Student: One leucine on this target, in a helix, has three residues of the nanobody resting on it at once, which makes it the natural place to start. The target is an acylphosphatase from an unclassified Helicobacter.
Target sequence: MTYHILATGKVQGVGFRNMTERLAKLLNLKGTVQNLENGQVEIYINADEKDLESLKASLFEGNSKSRLDKLDCKVIDDIDFEDFVVLR
Starting nanobody: EVQLVESGGGLVQPGGSLRLSCAASGRTSSIKSVGWFRQAPGQEREFVALIRLKSGSPDYSDSAKGRFTISRDNAKNTVYLQMNSLKPEDTGVYFCAAHVPRSPNRIYWGQGTQVTVSS

Predicted structure:
């Protein structure tokens, strides 16, 4: 499945994209992560539900909850990613 | 299930060395990759190094390259992080994490070991 995720909180300029990339690589997941102009971080990821839950839990755990406020996740039409890429 | 225990942390002077161990128990044959992460108080947890257990292929953060070496002993179910030329900014709790693709949690975290680099 392909998930679209919006991260809300103090998530830009704090290493969040790098942490997302590294956890995705640990889990062998493909997708993208990008800062948005509104201050959110946008993630697209190819994952099953358990991989997604593990990624989410690790992102909250690694960034004490005072920095990451929420992750809004939804399933979207499949996009096949070949790698995990940090987008500008 | 998999349990991870880190050890080898301690207090060291700048320029010193430490070797961390991440010992795995439980369903260890299912572990695909192991990573090291670190977290200073009030800071975001950050990546340090990763090793793929089958190939032995490592990956490093920019801050770790040239100073740290990740390695494995598959027979002992242990992953090591050799840290040389330590700096005060390396201070923090070091956690290992294991990817277990056929498990309920997919990622298992250790409890952490403290590394303090101080004069």
């Amino acid at each position: 499945m392909t998930y679209h995720i919006l991260a809300t909180g103090k998530v830009q300029g704090v290493g969040f994209r790098n942490m997302t990339e590294r956890l995705a690589k640990l889990l062998n997941l493909k997708g993208t992560v990008q800062n948005l102009e509104n201050g959110q971080v946008e993630i697209y990821i190819n994952a099953d539900e358990k991989d997604l839950e593990s990624l989410k839990a690790s992102l909250f755990e690694g960034n004490s909850k005072s920095r990451l406020d929420k992750l809004d996740c939804k399933v979207i039409d499949d996009i096949d990613f070949e790698d995990f890429v940090v987008l500008r | 299930e998999v349990q991870l225990v880190e050890s080898g942390g301690g207090l060291v002077q700048p320029g010193g060395s430490l070797r961390l161990s991440c010992a795995a128990s439980g369903r260890t044959s299912s572990i695909k990759s192991v990573g090291w992460f670190r977290q200073a108080p009030g800071q975001e947890r950050e990546f340090v190094a990763l090793i793929r257990l089958k190939s032995g292929s490592p990956d490093y953060s920019d801050s770790a390259k040239g100073r740290f070496t990740i390695s494995r002993d598959n027979a002992k179910n242990t992953v090591y992080l050799q840290m040389n030329s330590l700096k005060p900014e390396d201070t923090g709790v070091y956690f290992c994490a294991a990817h277990v693709p056929r498990s309920p949690n997919r990622i298992y975290w250790g409890q952490g070991t403290q590394v303090t680099v101080s004069s």

Tutor: That leucine is L26. The binder's L50, H99 and I107 all pack on it, and the H99 side chain also hydrogen-bonds to its backbone. Nearby, the binder's R106 forms salt bridges with target D48 and D51, while D59 pairs with target R22. Binder numbers simply count along the chain. Every structure and outcome discussed here is a computer prediction; nothing has been measured.

Student: The first design changes four residues in CDR3: A to F at position 97, H to Y at 99, P to D at 104 and R to Y at 106. How does it fare?

Tutor: It is a far poorer predicted binder, so the starting design remains the template. A97 and P104 had only light contact, with L26 and K50. H99 and R106 had much more to lose, and the model no longer places any of the four reliably. Tyrosine cannot replace arginine's positive charge opposite D48 and D51, which may be part of the reason, but four changes came together.

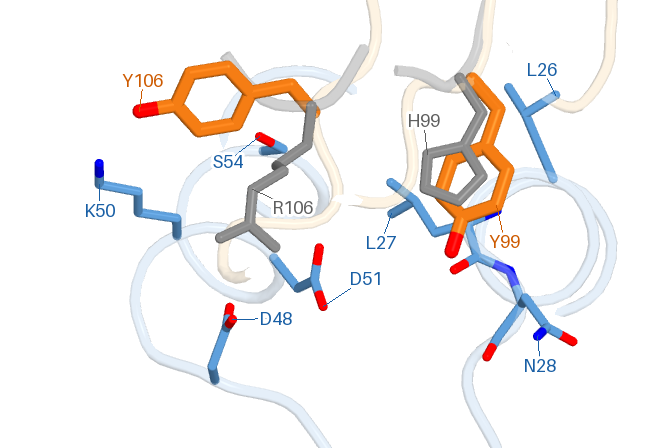
Old side chains are gray, new ones orange and target residues blue: R106Y and H99Y, laid onto the earlier pose, near L26, L27, D48 and D51. Only one of the repeated predictions is pictured each time, with dashes for its possible hydrogen bonds; the description keeps to bonds found in a majority of the models.

Student: Next, from the same template: V to I at position 34 in CDR1, L to Y at 50 in CDR2, and H to F at 99 with R to Y at 106 in CDR3.

Tutor: Predicted affinity falls sharply, and the template stays. V34 only grazed L26, but L50 and H99 packed on it, and R106 held the two aspartates. None of these contacts survives in a dependable pose. Losing the charge at 106 is again a plausible contributor, though not an isolated one.

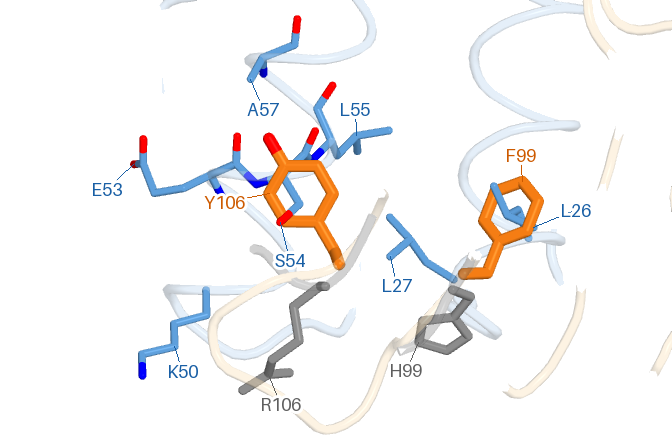
R106Y and H99F, laid onto the earlier pose, with target L26, L27, K50 and S54.

Student: What about a single substitution, R to I at position 106?

Tutor: This design comes out far behind in the prediction, and this time only one residue has changed. R106 bridged D48 and D51 and packed on K50, D51 and S54. Isoleucine is uncharged, so it cannot form those salt bridges, which probably explains much of the loss. The template is unchanged.

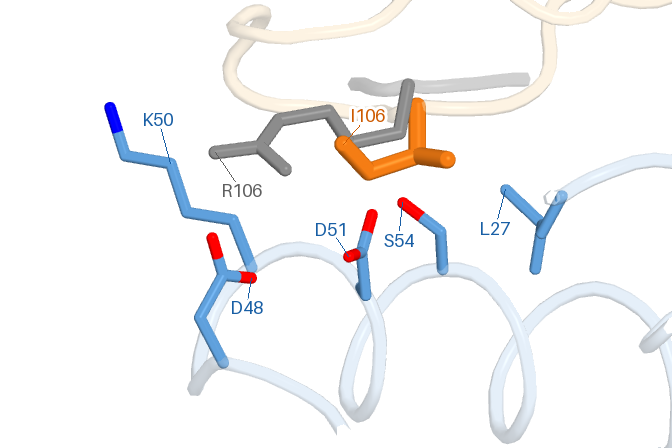
R106I, laid onto the earlier pose, with target D48, K50, D51 and S54.

Student: Now S to L at position 33 in CDR1, L to I at 50 in CDR2, and P to W at 104 with N to F at 105 in CDR3.

Tutor: The combination is predicted to diminish binding severely, so it is not carried forward. S33 and P104 made slight contact with L26 and K50, L50 packed on L26, and N105's backbone hydrogen-bonded to target S54. With the whole pose uncertain, the contacts cannot say which change matters most.

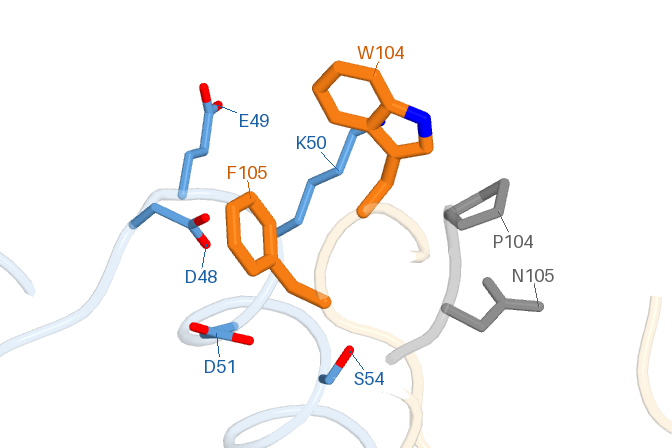
N105F and P104W, laid onto the earlier pose, with target K50, D51 and S54.

Student: Would a polar residue serve at position 106? The design is R to N there, alone.

Tutor: It is expected to reduce affinity by a wide margin, and the template holds. Asparagine is polar but neutral, so the salt bridges to D48 and D51 are no longer possible. That suggests polarity alone does not stand in for arginine's charge.

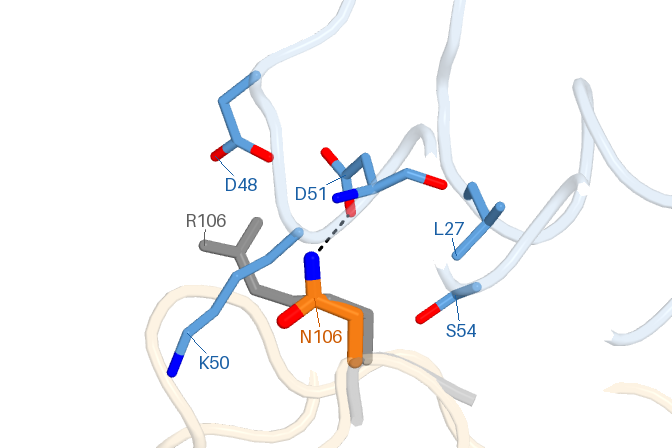
R106N with target D48, K50, D51 and S54.

Student: The next design has I to T at position 31 in CDR1, K to S at 54 and P to T at 58 in CDR2, and R to F at 102 in CDR3.

Tutor: It is a better predicted binder and becomes the new template, with all four substitutions carried forward. None of these positions has a steady target contact before or after, so the contacts do not explain the gain, and no single change can be credited.

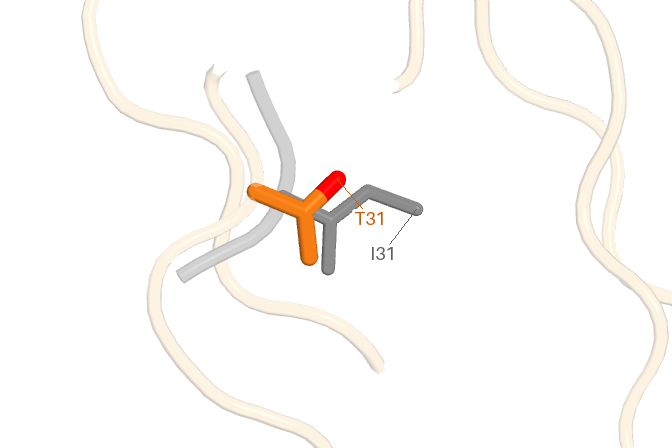
I31T, with no target residue close enough to be drawn.

Student: On that template, R to Q at position 52 and L to F at 53 in CDR2, then H to R at 99 and N to S at 105 in CDR3?

Tutor: Predicted affinity drops steeply, and the template is kept. R52 lightly touched target K25, and L53 had no steady contact. H99 packed on L26 and L27, while N105's backbone reached S54. Arginine at 99 would put a charge beside two greasy leucines, a likely handicap, but the other three changes may matter too.

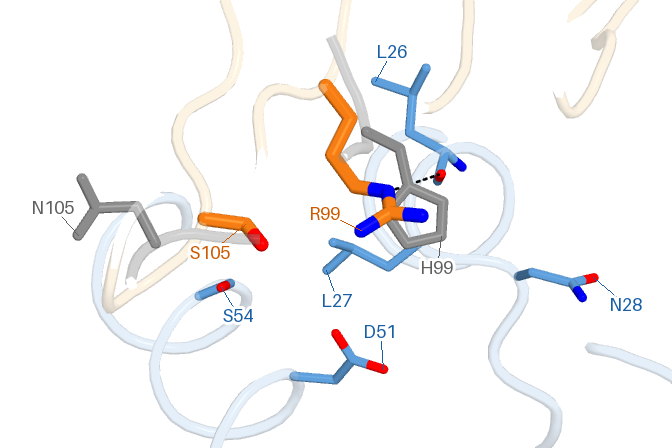
H99R and N105S with target L26, L27, D51 and S54.

Student: One change in CDR1: K to E at position 32.

Tutor: This substitution is predicted to boost binding, so it joins the template. K32 had no steady target contact; E32 lightly touches target N28. In CDR3, I107's backbone gains a hydrogen bond to S54, while its packing on that serine disappears. The swap from positive to negative charge may suit this patch better, though so light a touch is thin evidence.

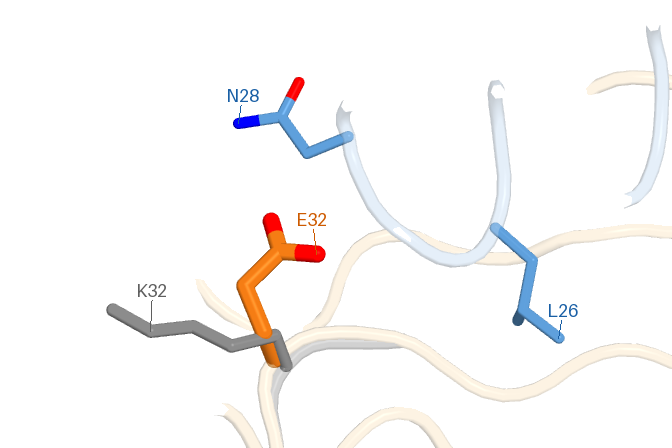
K32E with target L26 and N28.

Student: Then L to F at position 50, R to Y at 52 and D to R at 59 in CDR2, with S to N at 103 in CDR3.

Tutor: The result ranks far behind the template, which stands. L50 packed on L26, R52's side chain hydrogen-bonded to the backbone of K25, and S103 just brushed K50. D59 formed a salt bridge with target R22; arginine there would set positive against positive, a probable source of trouble. The pose is no longer trustworthy, and the changes cannot be separated.

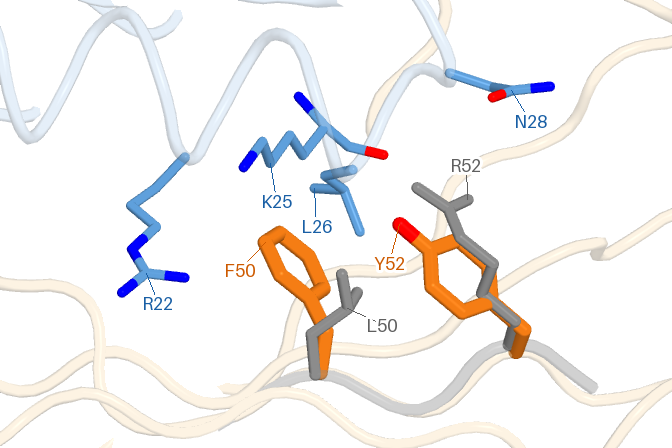
R52Y and L50F, laid onto the earlier pose, with target R22, K25 and L26.

Student: What of S to R at position 33 and V to I at 34 in CDR1, plus H to L at 99 and N to H at 105 in CDR3?

Tutor: A much poorer predicted binder, so nothing carries over. In the template, the side chains of S33 and H99 both hydrogen-bond to the backbone of L26, V34 lies lightly against it, and N105's backbone bonds to S54. Leucine's side chain cannot hydrogen-bond, so H99's link would be lost, which may contribute.

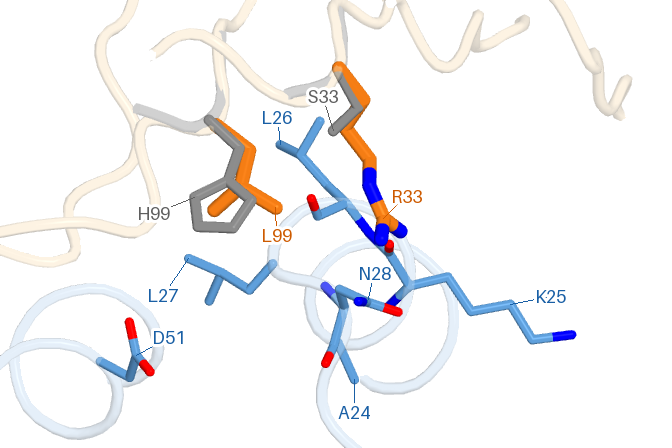
H99L and S33R, laid onto the earlier pose, with target K25, L26, L27 and D51.

Student: Now D to L at position 59 in CDR2, with H to S at 99, R to Y at 106 and I to T at 107 in CDR3.

Tutor: Binding is predicted to weaken greatly, and the template remains. D59 paired with R22, and R106 with D48 and D51; neither leucine nor tyrosine carries the charge those salt bridges need. H99 and I107 also packed on L26 and L27. Lost charge is a reasonable partial explanation for the group.

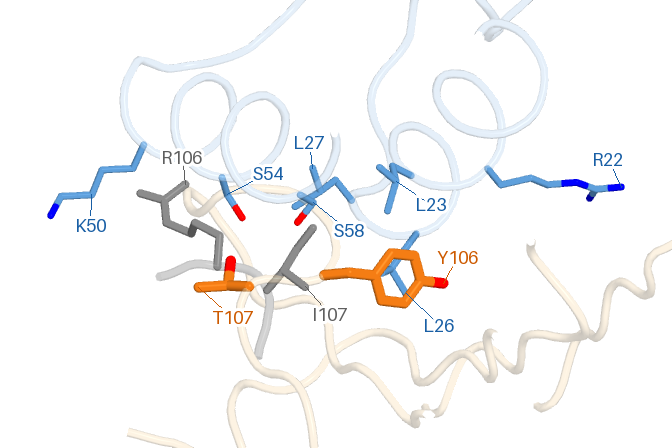
R106Y and I107T, laid onto the earlier pose, with target L26, L27, K50 and S54.

Student: E to L at position 32 and G to V at 35 in CDR1, with A to G at 97 and S to Y at 103 in CDR3?

Tutor: This one lands far below the template in predicted affinity and is dropped. All four residues made only slight contacts: E32 with N28, G35 and A97 with L26, S103 with K50. Such modest contacts do not account for so large a fall, and no one substitution can be blamed.

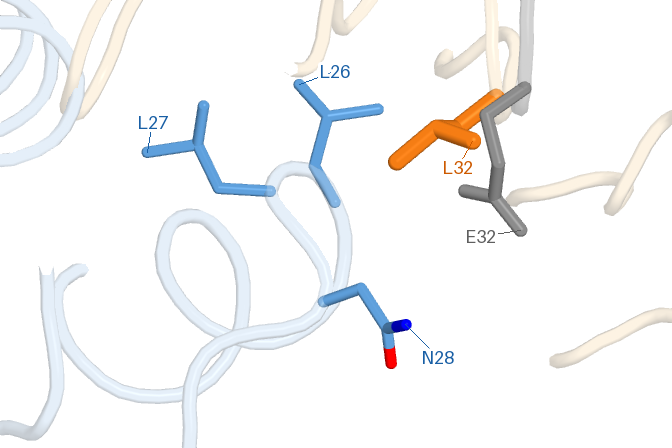
E32L, laid onto the earlier pose, with target L26, L27 and N28.

Student: The next set is E to W at position 32, L to W at 50, P to Q at 104 and I to N at 107.

Tutor: It is expected to reduce affinity heavily, leaving the template in place. E32 and P104 contributed light touches to N28 and K50, and L50 packed on L26. I107 packed on L26 and L27 and used its backbone to bond S54. A polar asparagine is a poor match for those leucines, which may be one factor among four.

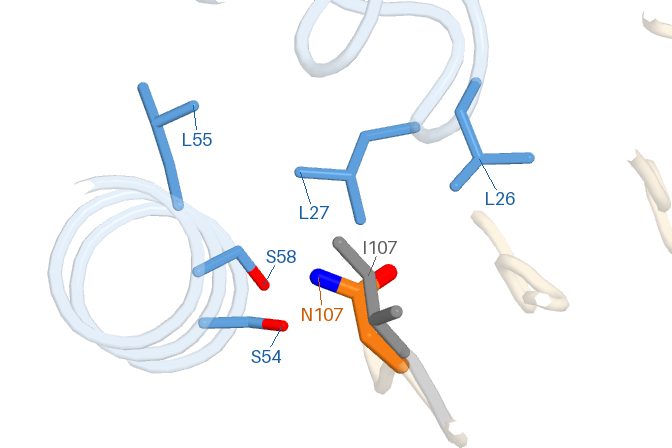
I107N, laid onto the earlier pose, with target L26, L27 and S54.

Student: A milder substitution at that position: I to V at 107, alone.

Tutor: It comes out behind in the prediction, though not by the large margin seen for many others, and the template keeps its isoleucine. Valine retains the packing on L26 and L27 and the backbone bond to S54, so the listed contacts do not explain the loss. Its slightly smaller side chain may fill the space less well.

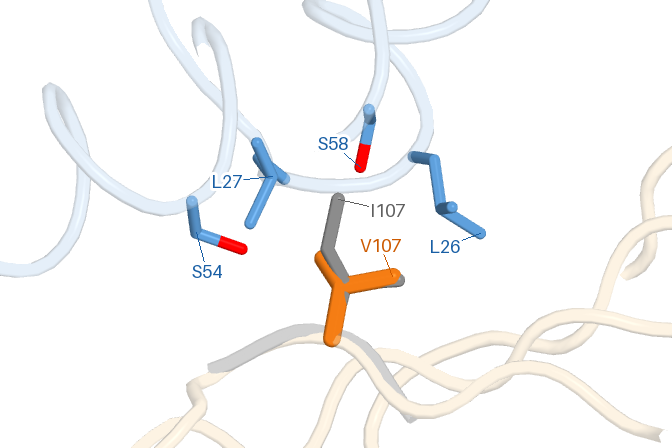
I107V with target L26, L27, S54 and S58.

Student: Going larger: G to Y at position 35, R to S at 52, H to Y at 99 and I to F at 107.

Tutor: Predicted affinity collapses relative to the template, which is retained. G35 touched L26 lightly, R52 held the backbone of K25, and H99 and I107 covered L26 and L27. Tyrosine in place of glycine adds a great deal of bulk, so crowding is possible, but the group does not isolate it.

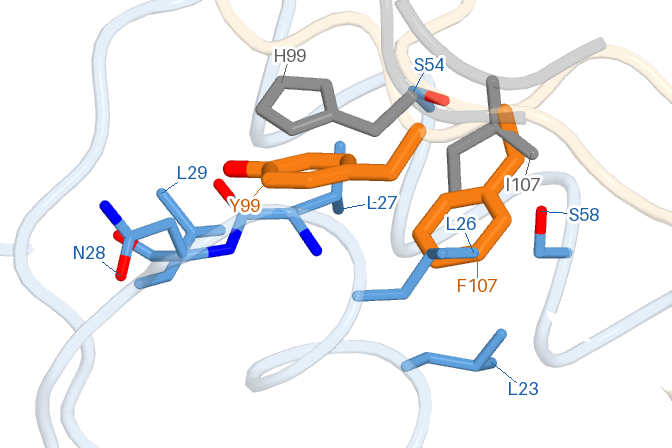
I107F and H99Y, laid onto the earlier pose, with target L23, L26, L27 and S54.

Student: Then L to Y at position 50, H to S at 99, S to A at 103 and N to D at 105.

Tutor: This is a poorer predicted binder, by a moderate margin, and the template stays. Y50 still packs on L26, and S99 still hydrogen-bonds to that residue's backbone but no longer packs on L27. A103 loses its faint contact with K50. The backbone bonds from 105 and 107 to S54 go, as does R52's bond to K25. R106 gains packing on D51 and a backbone bond to S54. Serine's smaller size may explain the lost packing at 99, but not necessarily the whole result.

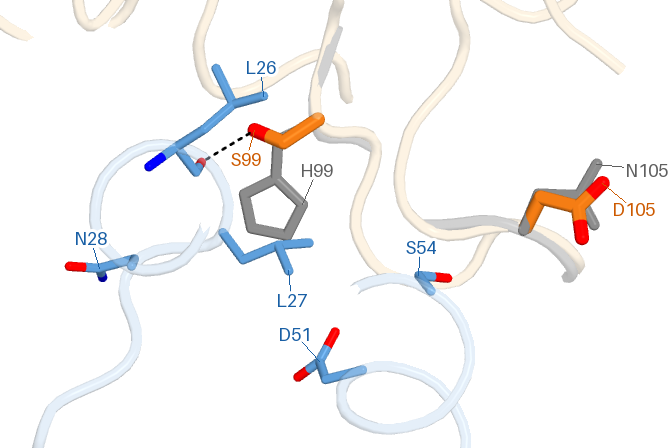
H99S and N105D with target L26, L27, D51 and S54.

Student: Finally, R to V at position 106, alone.

Tutor: It is predicted to weaken binding drastically, so the template survives. V106 packs on S54, but the salt bridges to D48 and D51 vanish, as any uncharged side chain would dictate. Farther away, F37 and R45 lose their packing on target M19, and E44 loses its salt bridge with R67.

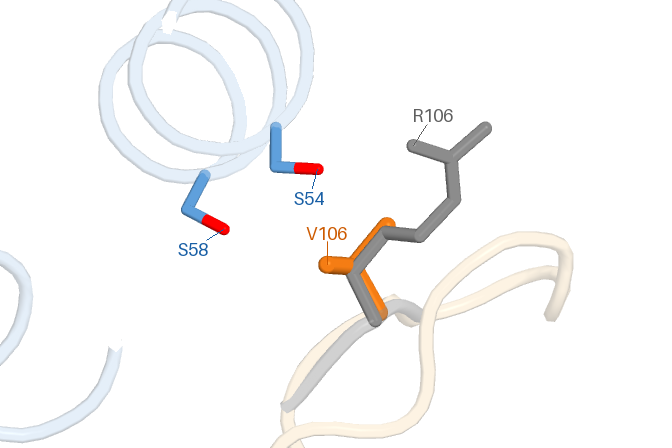
R106V, with the old binder laid onto the new pose, near target S54 and S58.

Student: Which design is the overall best?

Tutor: The one carrying I31T, K54S, P58T and R102F, plus K32E. It is predicted to be a far better binder than the start, with a confident interface, though whether it really binds is unknown.
Final nanobody: EVQLVESGGGLVQPGGSLRLSCAASGRTSSTESVGWFRQAPGQEREFVALIRLSSGSTDYSDSAKGRFTISRDNAKNTVYLQMNSLKPEDTGVYFCAAHVPFSPNRIYWGQGTQVTVSS

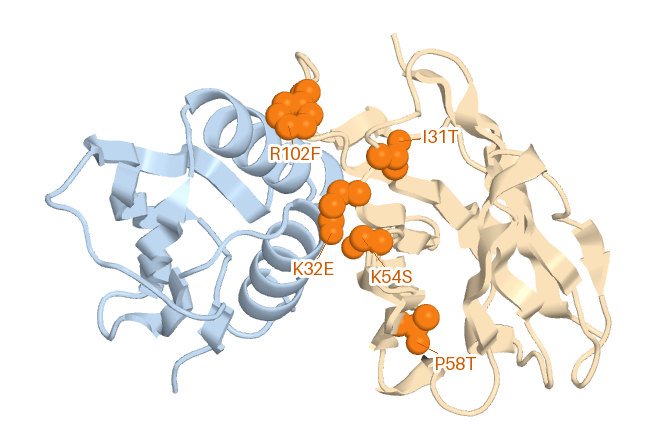
The whole final complex, with the target pale blue, the binder pale orange and the side chains that differ from the start as orange spheres.

Student: So what does this target want from a binder?

Tutor: The predictions most clearly favor a positive charge at 106, facing D48 and D51. Isoleucine, asparagine and valine each fell far behind there on their own, and tyrosine failed in every group that included it.

Over L26 and L27, they favor a greasy side chain of isoleucine's size at 107: even valine alone ranked lower, while threonine, asparagine and phenylalanine appeared only in losing groups. Leucine at 50 and histidine at 99 look worth keeping, since no group that replaced them won, but neither was tested alone. The same caution covers D59, which pairs with R22, R52, which holds K25, and N105, whose backbone meets S54.

At 32, glutamate is favored over lysine, the one gain traced to a single change. The changes at 31, 54, 58 and 102 helped as a set, without visible contacts to explain it.

The framework also carries part of the interface: F37 and W109 pack on L23, R45 meets G62, and E44 pairs with R67. Those residues were never varied, so their importance is inferred from contacts alone. What to avoid, above all, is an uncharged residue at 106; next, trading away several contacts around L26 at once.